Refining a minibinder against a transposase helix-turn-helix protein

The target was the transposase IS30-like HTH domain-containing protein from Oscillospiraceae, possibly a single domain of it.

Target sequence: MIITTKRTNRCFSAPSLDFYIPRQEETTGERQVLRHLLQYGCRRCLSPAEQELIRLRYEQGKTVAAIAAEKGRAPSSISRSLRTAREKLYRFTEEAREIGQLCGMLRRQLQ

Starting binder sequence: MKEAMRLARRLEKRFGEDLLELYAPIAMEEAKSEVPEEKRDEFRRRFREALKKLSRRGRNAHMVIALSYKLEEIKRELQ

The predicted pose of the binder on its target:
Amino acid sequence: MIITTKRTNRCFSAPSLDFYIPRQEETTGERQVLRHLLQYGCRRCLSPAEQELIRLRYEQGKTVAAIAAEKGRAPSSISRSLRTAREKLYRFTEEAREIGQLCGMLRRQLQ
Amino acid sequence: MKEAMRLARRLEKRFGEDLLELYAPIAMEEAKSEVPEEKRDEFRRRFREALKKLSRRGRNAHMVIALSYKLEEIKRELQ
């Protein structure tokens, strides 16, 4: 399993969009690793308010409108906060991609 | 191995003691796919024990390398 180091047309701008949508049976090792990385990134890089919005949007699947109504805020405000949070997580995943490279290097050298 | 150690030290500078926490699940999932399914519970048990022992000694780049050597040893024993 390899965490890609390149942005491609197949790589959505925010892989975090789908990190909480598991298959019915088992998640692949790639999704488990990405979920671990994103959970760590949320704890380290996001404010508590941003973490809550990510949970509501991507774990619970609520629409921006539903979140806005729940919190008594404008939908545009929720949308901007989510965009900021996603950008922070994306940068974290870019910083963390070299960990996958290290794993691949060591596995190749030790086989 | 010199290149891998160089990368590991750079990652240690960036992530500090969190590096081992981030590396371990990646390495475990990669190695687990090469272990027969009936031995994967034993593999996970030995991996956790090795990680616990190594993390008590340190959480630096050397421990990441040491964990990788240990994972290959466990994988080989269970194939």

All structures and outcomes described here were computed rather than measured.

The first round evaluated p.Pro25Ile with p.Ser68Ala, and this binder was predicted to bind about as strongly as the starting design. Ile25, in the binder's second helix, kept proline's contact with target His36 and also reached Tyr40. Ala68, in the fourth helix, lay against target Leu106 as serine had, suggesting that the hydroxyl was dispensable. Neither substitution was kept.

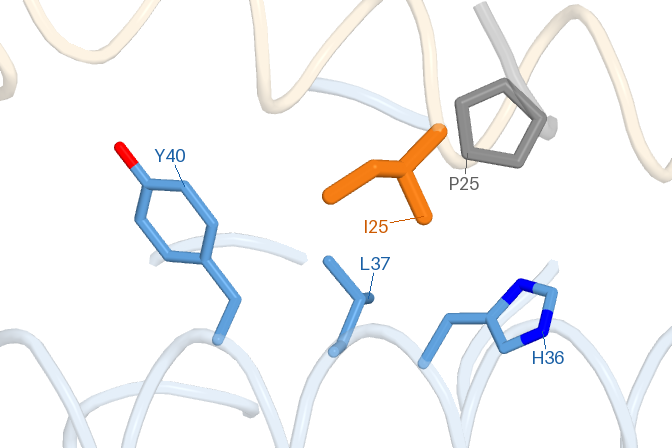
The p.Pro25Ile site beside target His36, Leu37 and Tyr40, with the old side chain gray, the new one orange and target residues blue. Throughout, dashed lines are the polar contacts of just the one model drawn; only those that persist from model to model count as bonds in the text.

The variant carrying p.Arg14His and p.Leu22Lys was expected to bind far less tightly than the starting design. Binder Arg14 had formed a salt bridge with target Glu98 and a hydrogen bond to the Glu95 backbone, while Leu22 had rested against target Tyr40 and Ile99. The variant could not be placed reliably, so its contacts were unknown. Shorter, mostly uncharged histidine and a lysine on a hydrophobic surface were both plausible liabilities.

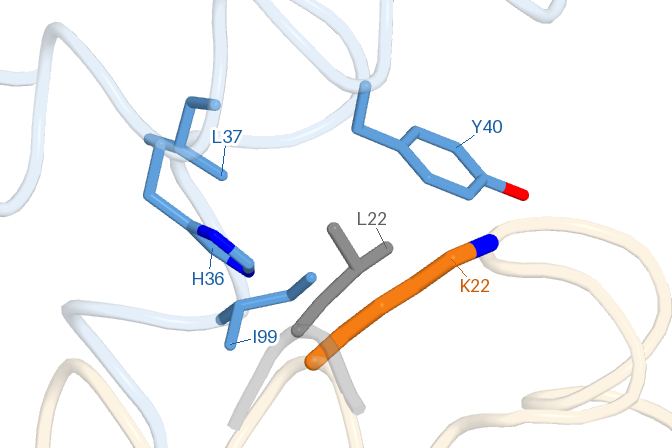
The p.Leu22Lys site near target Tyr40 and Ile99, with the variant laid onto the earlier design's pose.

With p.Ile26Met and p.Ser68Met, the modeled binder held the target more loosely. In the second helix, Met26 retained target Val33 and Ile99 but traded Cys103 for Leu37. Met68 extended beyond target Leu106 to Arg107 and Leu110. Wider reach did not help, perhaps because flexible methionines cost more to immobilize.

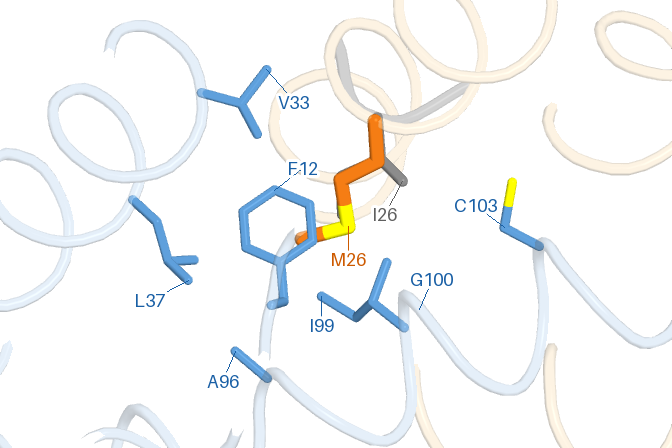
The p.Ile26Met site among target Val33, Leu37, Ile99 and Cys103.

When p.Leu7Gln was modeled, the stability of the complex was essentially unaffected. In the binder's first helix, leucine had touched target Glu98, Gln101 and Leu102, whereas glutamine kept only Leu102. The position apparently tolerated a polar side chain, but the starting design remained the best so far.

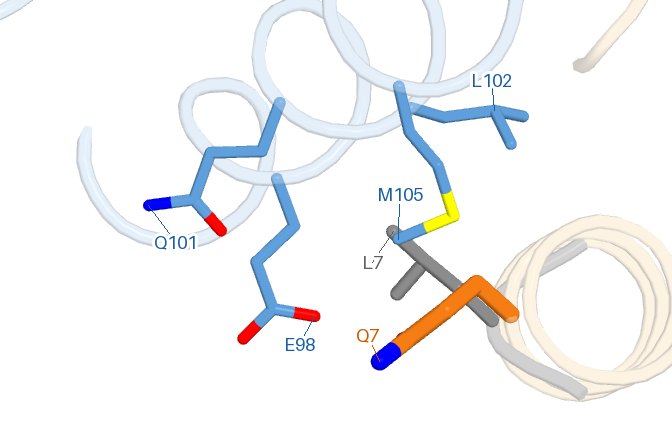
The p.Leu7Gln site beside target Glu98, Gln101 and Leu102.

The next round evaluated p.Pro25Ile with p.Ile26Tyr, and this binder was predicted to bind more strongly. Ile25 touched target Val33 as well as His36. Tyr26 kept isoleucine's contacts with target Val33, Ile99 and Cys103, added Leu37 and Gly100, and hydrogen-bonded to the Ala96 backbone. Its ring probably filled the space between the target helices while its hydroxyl found a polar partner. Both substitutions were carried forward in the new best design so far.

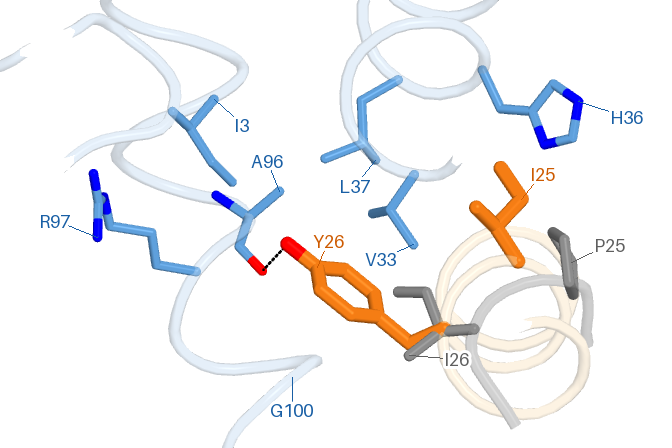
The p.Ile26Tyr and p.Pro25Ile sites with target Val33, His36, Leu37, Ala96 and Gly100.

The variant with p.Glu30Leu and p.Glu34Ile was expected to bind about as tightly as the best design so far. Both glutamates, in the second helix, had formed salt bridges with target Arg107. Leu30 merely leaned against that arginine, and Ile34 had no lasting target contact. The salt bridges seemed dispensable, possibly because water competes for such charges. The pair was not kept.

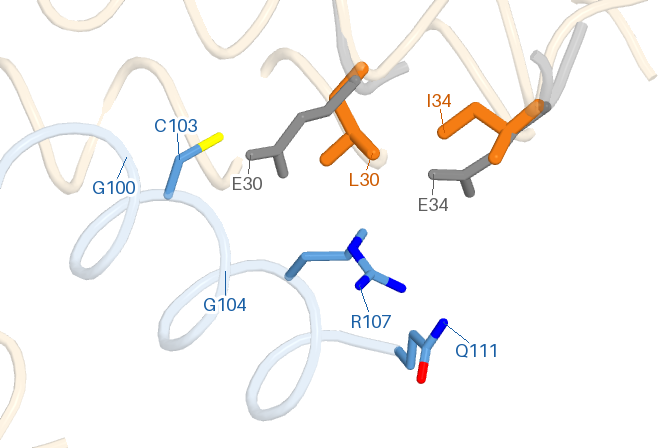
The p.Glu30Leu and p.Glu34Ile sites near target Cys103, Arg107 and Gln111.

With p.Phe15Tyr and p.Glu34Asp, predicted binding was looser. Phe15, in the first helix, had nestled against target Glu95, Ala96 and Ile99. Tyrosine kept Ile99 but met the other two through backbone hydrogen bonds. Asp34 preserved the salt bridge to target Arg107 and lost a hydrogen bond to Gln111. Since the previous round had tolerated losing Glu34, the cost of burying a hydroxyl at position 15 was the likelier explanation.

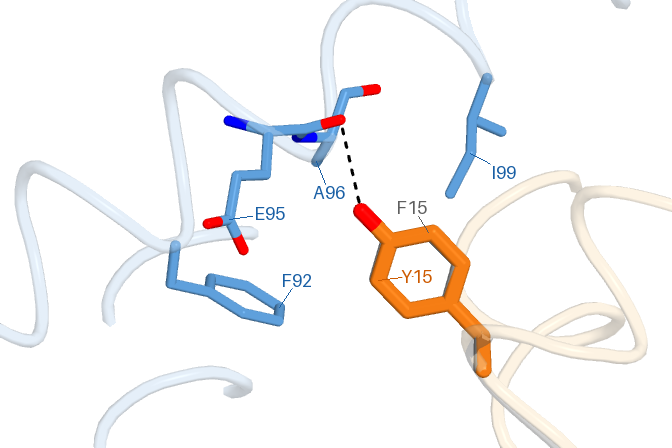
The p.Phe15Tyr site with target Glu95, Ala96 and Ile99, with the old binder laid onto the new pose.

When p.Ala8Phe and p.Glu34Gln were modeled, the complex was destabilized. Phe8 added target Leu106 to alanine's contact with Leu102, but binder Met1 and Ala4 both lost Leu106. Gln34 only grazed target Arg107. The bulky ring may have crowded its neighbors off the target, though its effect was not isolated.

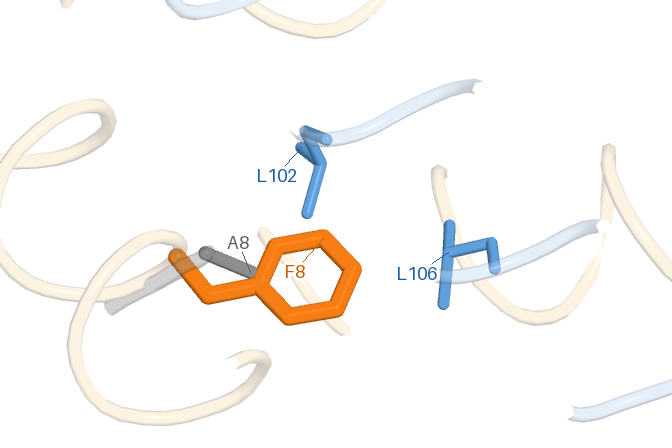
The p.Ala8Phe site against target Leu102 and Leu106.

Another round evaluated p.Glu30Ala with p.Ser55Pro, and predicted binding stayed about level with the best design so far. Ala30 still touched target Arg107 but gave up the salt bridge and the Cys103 contact. Position 55, in the third helix, made no steady target contact with either residue. Again the charge at position 30 appeared optional, and neither substitution was adopted.

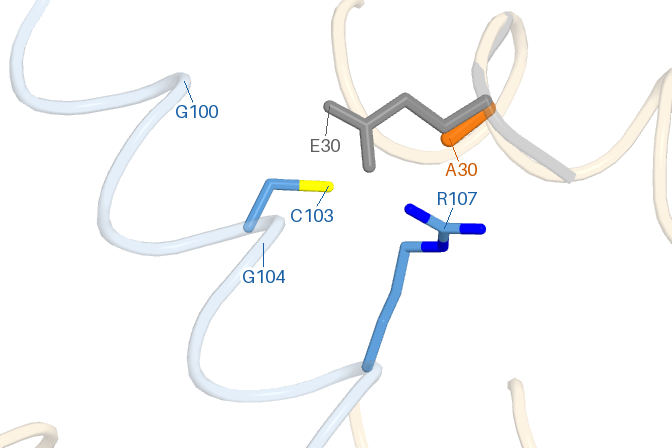
The p.Glu30Ala site near target Cys103 and Arg107.

Taken alone, p.Ile25Ser was expected to make the binder hold less tightly. Serine hydrogen-bonded to target His36, whereas isoleucine had covered both His36 and Val33. A small polar group was apparently a poor exchange for that hydrophobic coverage.

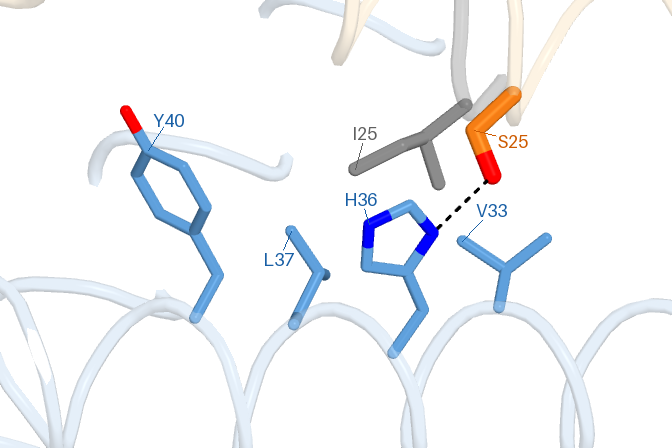
The p.Ile25Ser site beside target Val33 and His36.

With p.Glu3Asp and p.Tyr26Arg, the modeled binder gripped more loosely. Position 3 only brushed target Met105 before and after. Arg26 kept target Gly100 and Cys103 but lost Val33, Leu37, Ile99 and the hydrogen bond to Ala96. A charged, flexible side chain probably suited this largely nonpolar site poorly.

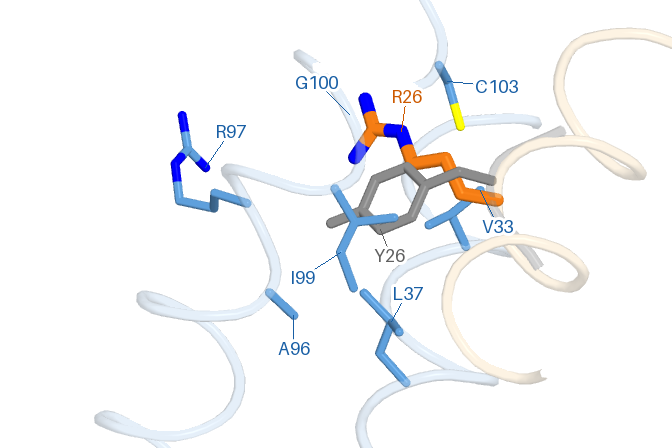
The p.Tyr26Arg site among target Val33, Leu37, Ala96, Ile99, Gly100 and Cys103.

When p.Tyr26Leu was modeled, the complex was greatly destabilized. Leucine retained target Val33, Ile99 and Cys103, but it missed Leu37 and Gly100 and could not hydrogen-bond to the Ala96 backbone. This lone substitution suggested that hydrophobicity was not enough, and that tyrosine's size, shape or hydroxyl mattered.

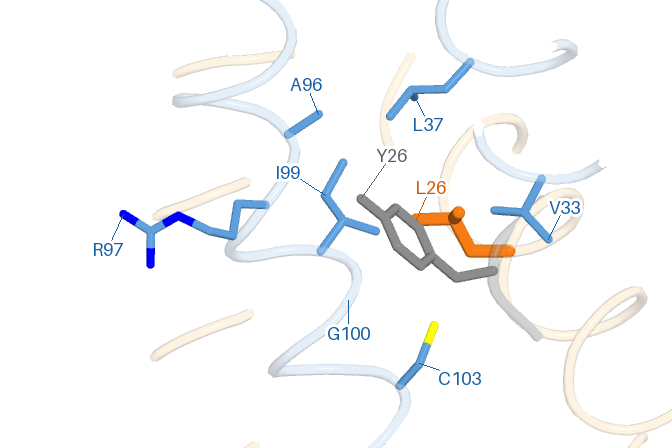
The p.Tyr26Leu site among target Val33, Leu37, Ala96, Ile99, Gly100 and Cys103.

The following round evaluated p.Ile25His with p.Val64Ile, and this binder was predicted to bind far more weakly. His25 left target Val33 and His36 for Tyr40, while binder Asp18 lost its hold on that tyrosine. Position 64, in the fourth helix, only skimmed target Leu102 and Leu106 either way. As with serine, a polar residue at position 25 was the likelier cause.

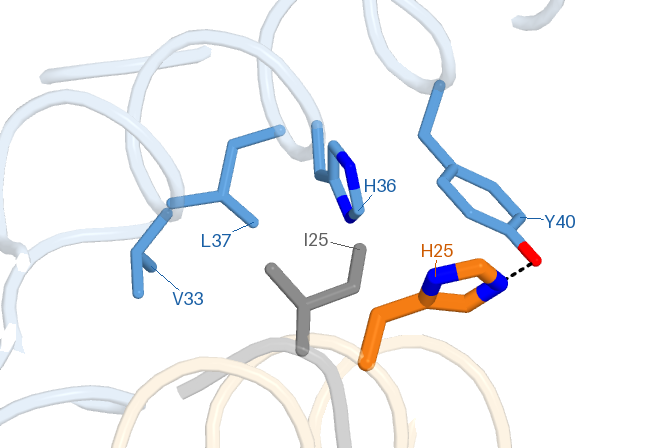
The p.Ile25His site near target Val33, His36 and Tyr40.

The variant combining p.Ala4Pro and p.Leu7Gln was expected to bind more tightly than the best design so far. Pro4 kept alanine's contacts with target Met105 and Leu106 and added Gln109. Gln7 stayed against target Leu102 and hydrogen-bonded to the Glu98 backbone. Proline is often tolerated in a helix's first turn, and its compact ring may have fitted snugly here. Gln7 had been neutral in an earlier background, hinting at a role for proline or the combination. Both were carried forward.

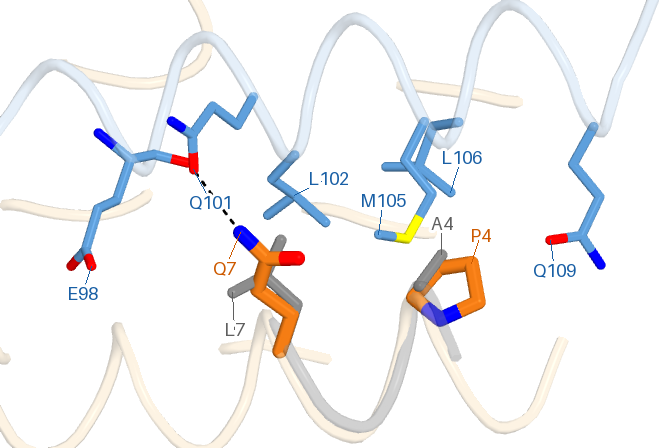
The p.Ala4Pro and p.Leu7Gln sites along target Glu98, Leu102, Met105, Leu106 and Gln109.

With p.Pro4Trp on this new binder, predicted binding loosened. Tryptophan touched target Met105, Leu106 and Gln109 just as proline had, but binder Met1 lost Leu106. The contacts explained little, although the large ring may have disturbed the start of the helix.

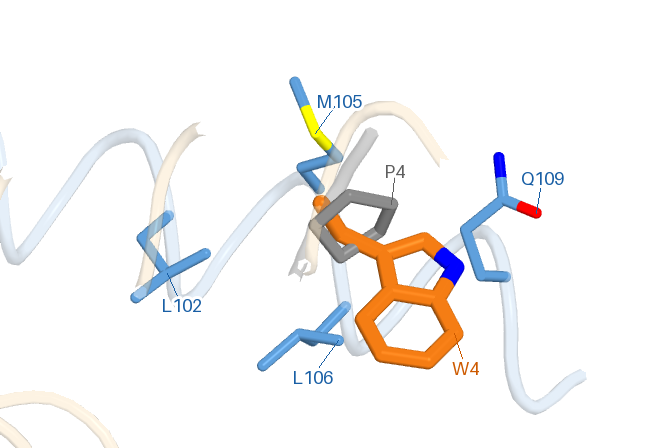
The p.Pro4Trp site against target Met105, Leu106 and Gln109.

When p.Pro4Tyr and p.Leu22Phe were modeled, the complex was strongly destabilized. Tyr4 added target Leu102 to proline's partners, and Phe22 added target Leu37 to leucine's Tyr40, Phe92 and Ile99. Binder Glu3 lost target Met105. Either ring may have been too bulky, since touching more residues does not guarantee a better fit.

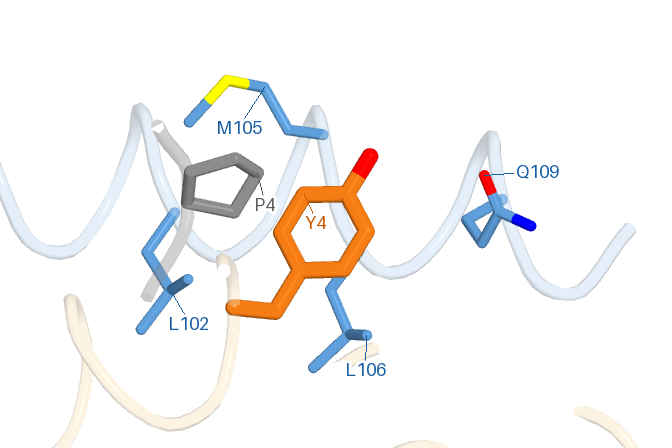
The p.Pro4Tyr site beside target Leu102, Met105, Leu106 and Gln109.

A further round evaluated p.Glu21Asp, and this binder was predicted to bind more strongly than the best design so far. In the second helix, glutamate had simply rested against target Tyr40. Aspartate kept that contact and added a hydrogen bond, while binder Ile25 also reached Tyr40. The shorter side chain probably positioned the same charge better, and the substitution was kept.

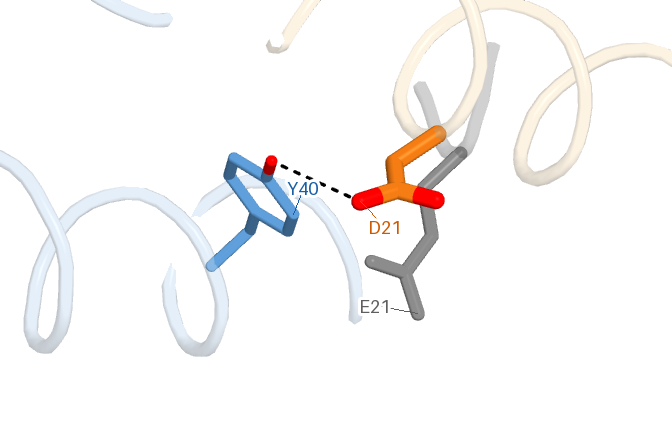
The p.Glu21Asp site beside target Tyr40.

The best design overall carried p.Ala4Pro, p.Leu7Gln, p.Glu21Asp, p.Pro25Ile and p.Ile26Tyr. Its interface was modeled with confidence, and its predicted binding was far stronger than that of the starting design.

Final binder sequence: MKEPMRQARRLEKRFGEDLLDLYAIYAMEEAKSEVPEEKRDEFRRRFREALKKLSRRGRNAHMVIALSYKLEEIKRELQ

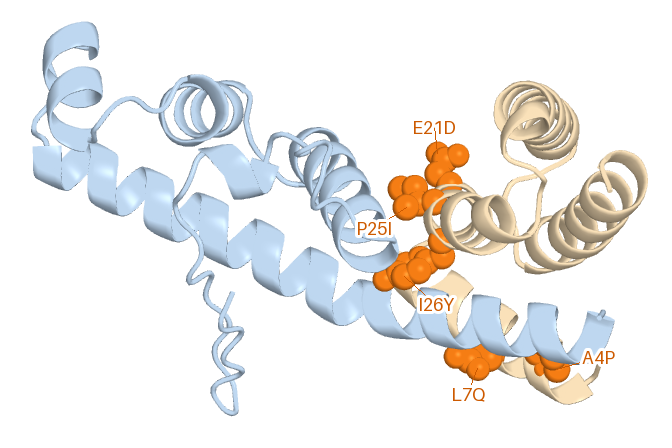
The whole final complex, with the target pale blue, the binder pale orange and side chains that differ from the start as orange spheres.

The predictions favored a binder whose first two helices covered the target's hydrophobic surface, with hydrogen bonds at selected points. The clearest preference was for tyrosine at binder position 26, lying among target Val33, Leu37, Ile99, Gly100 and Cys103 and bonding to the Ala96 backbone. Beside it, position 25 favored nonpolar isoleucine over polar residues, and position 21 favored a short aspartate directed at target Tyr40. Near target Leu102, Met105 and Leu106, compact residues such as binder Pro4 and Ala8 were preferred, while position 7 accepted glutamine.

Binder Leu11, Phe15, Leu19 and Leu22 surrounded target Ile99, and Arg10, Arg14 and Asp18 paired with target Glu98 or Arg44, although none was tested alone. Salt bridges from binder positions 30 and 34 to target Arg107 appeared optional. The predictions argued against leucine at position 26, serine at 25 and tryptophan at 4. Less directly, from paired substitutions, they disfavored arginine at 26, histidine at 25, tyrosine at 15, aromatic bulk at 8, and lysine or phenylalanine at 22.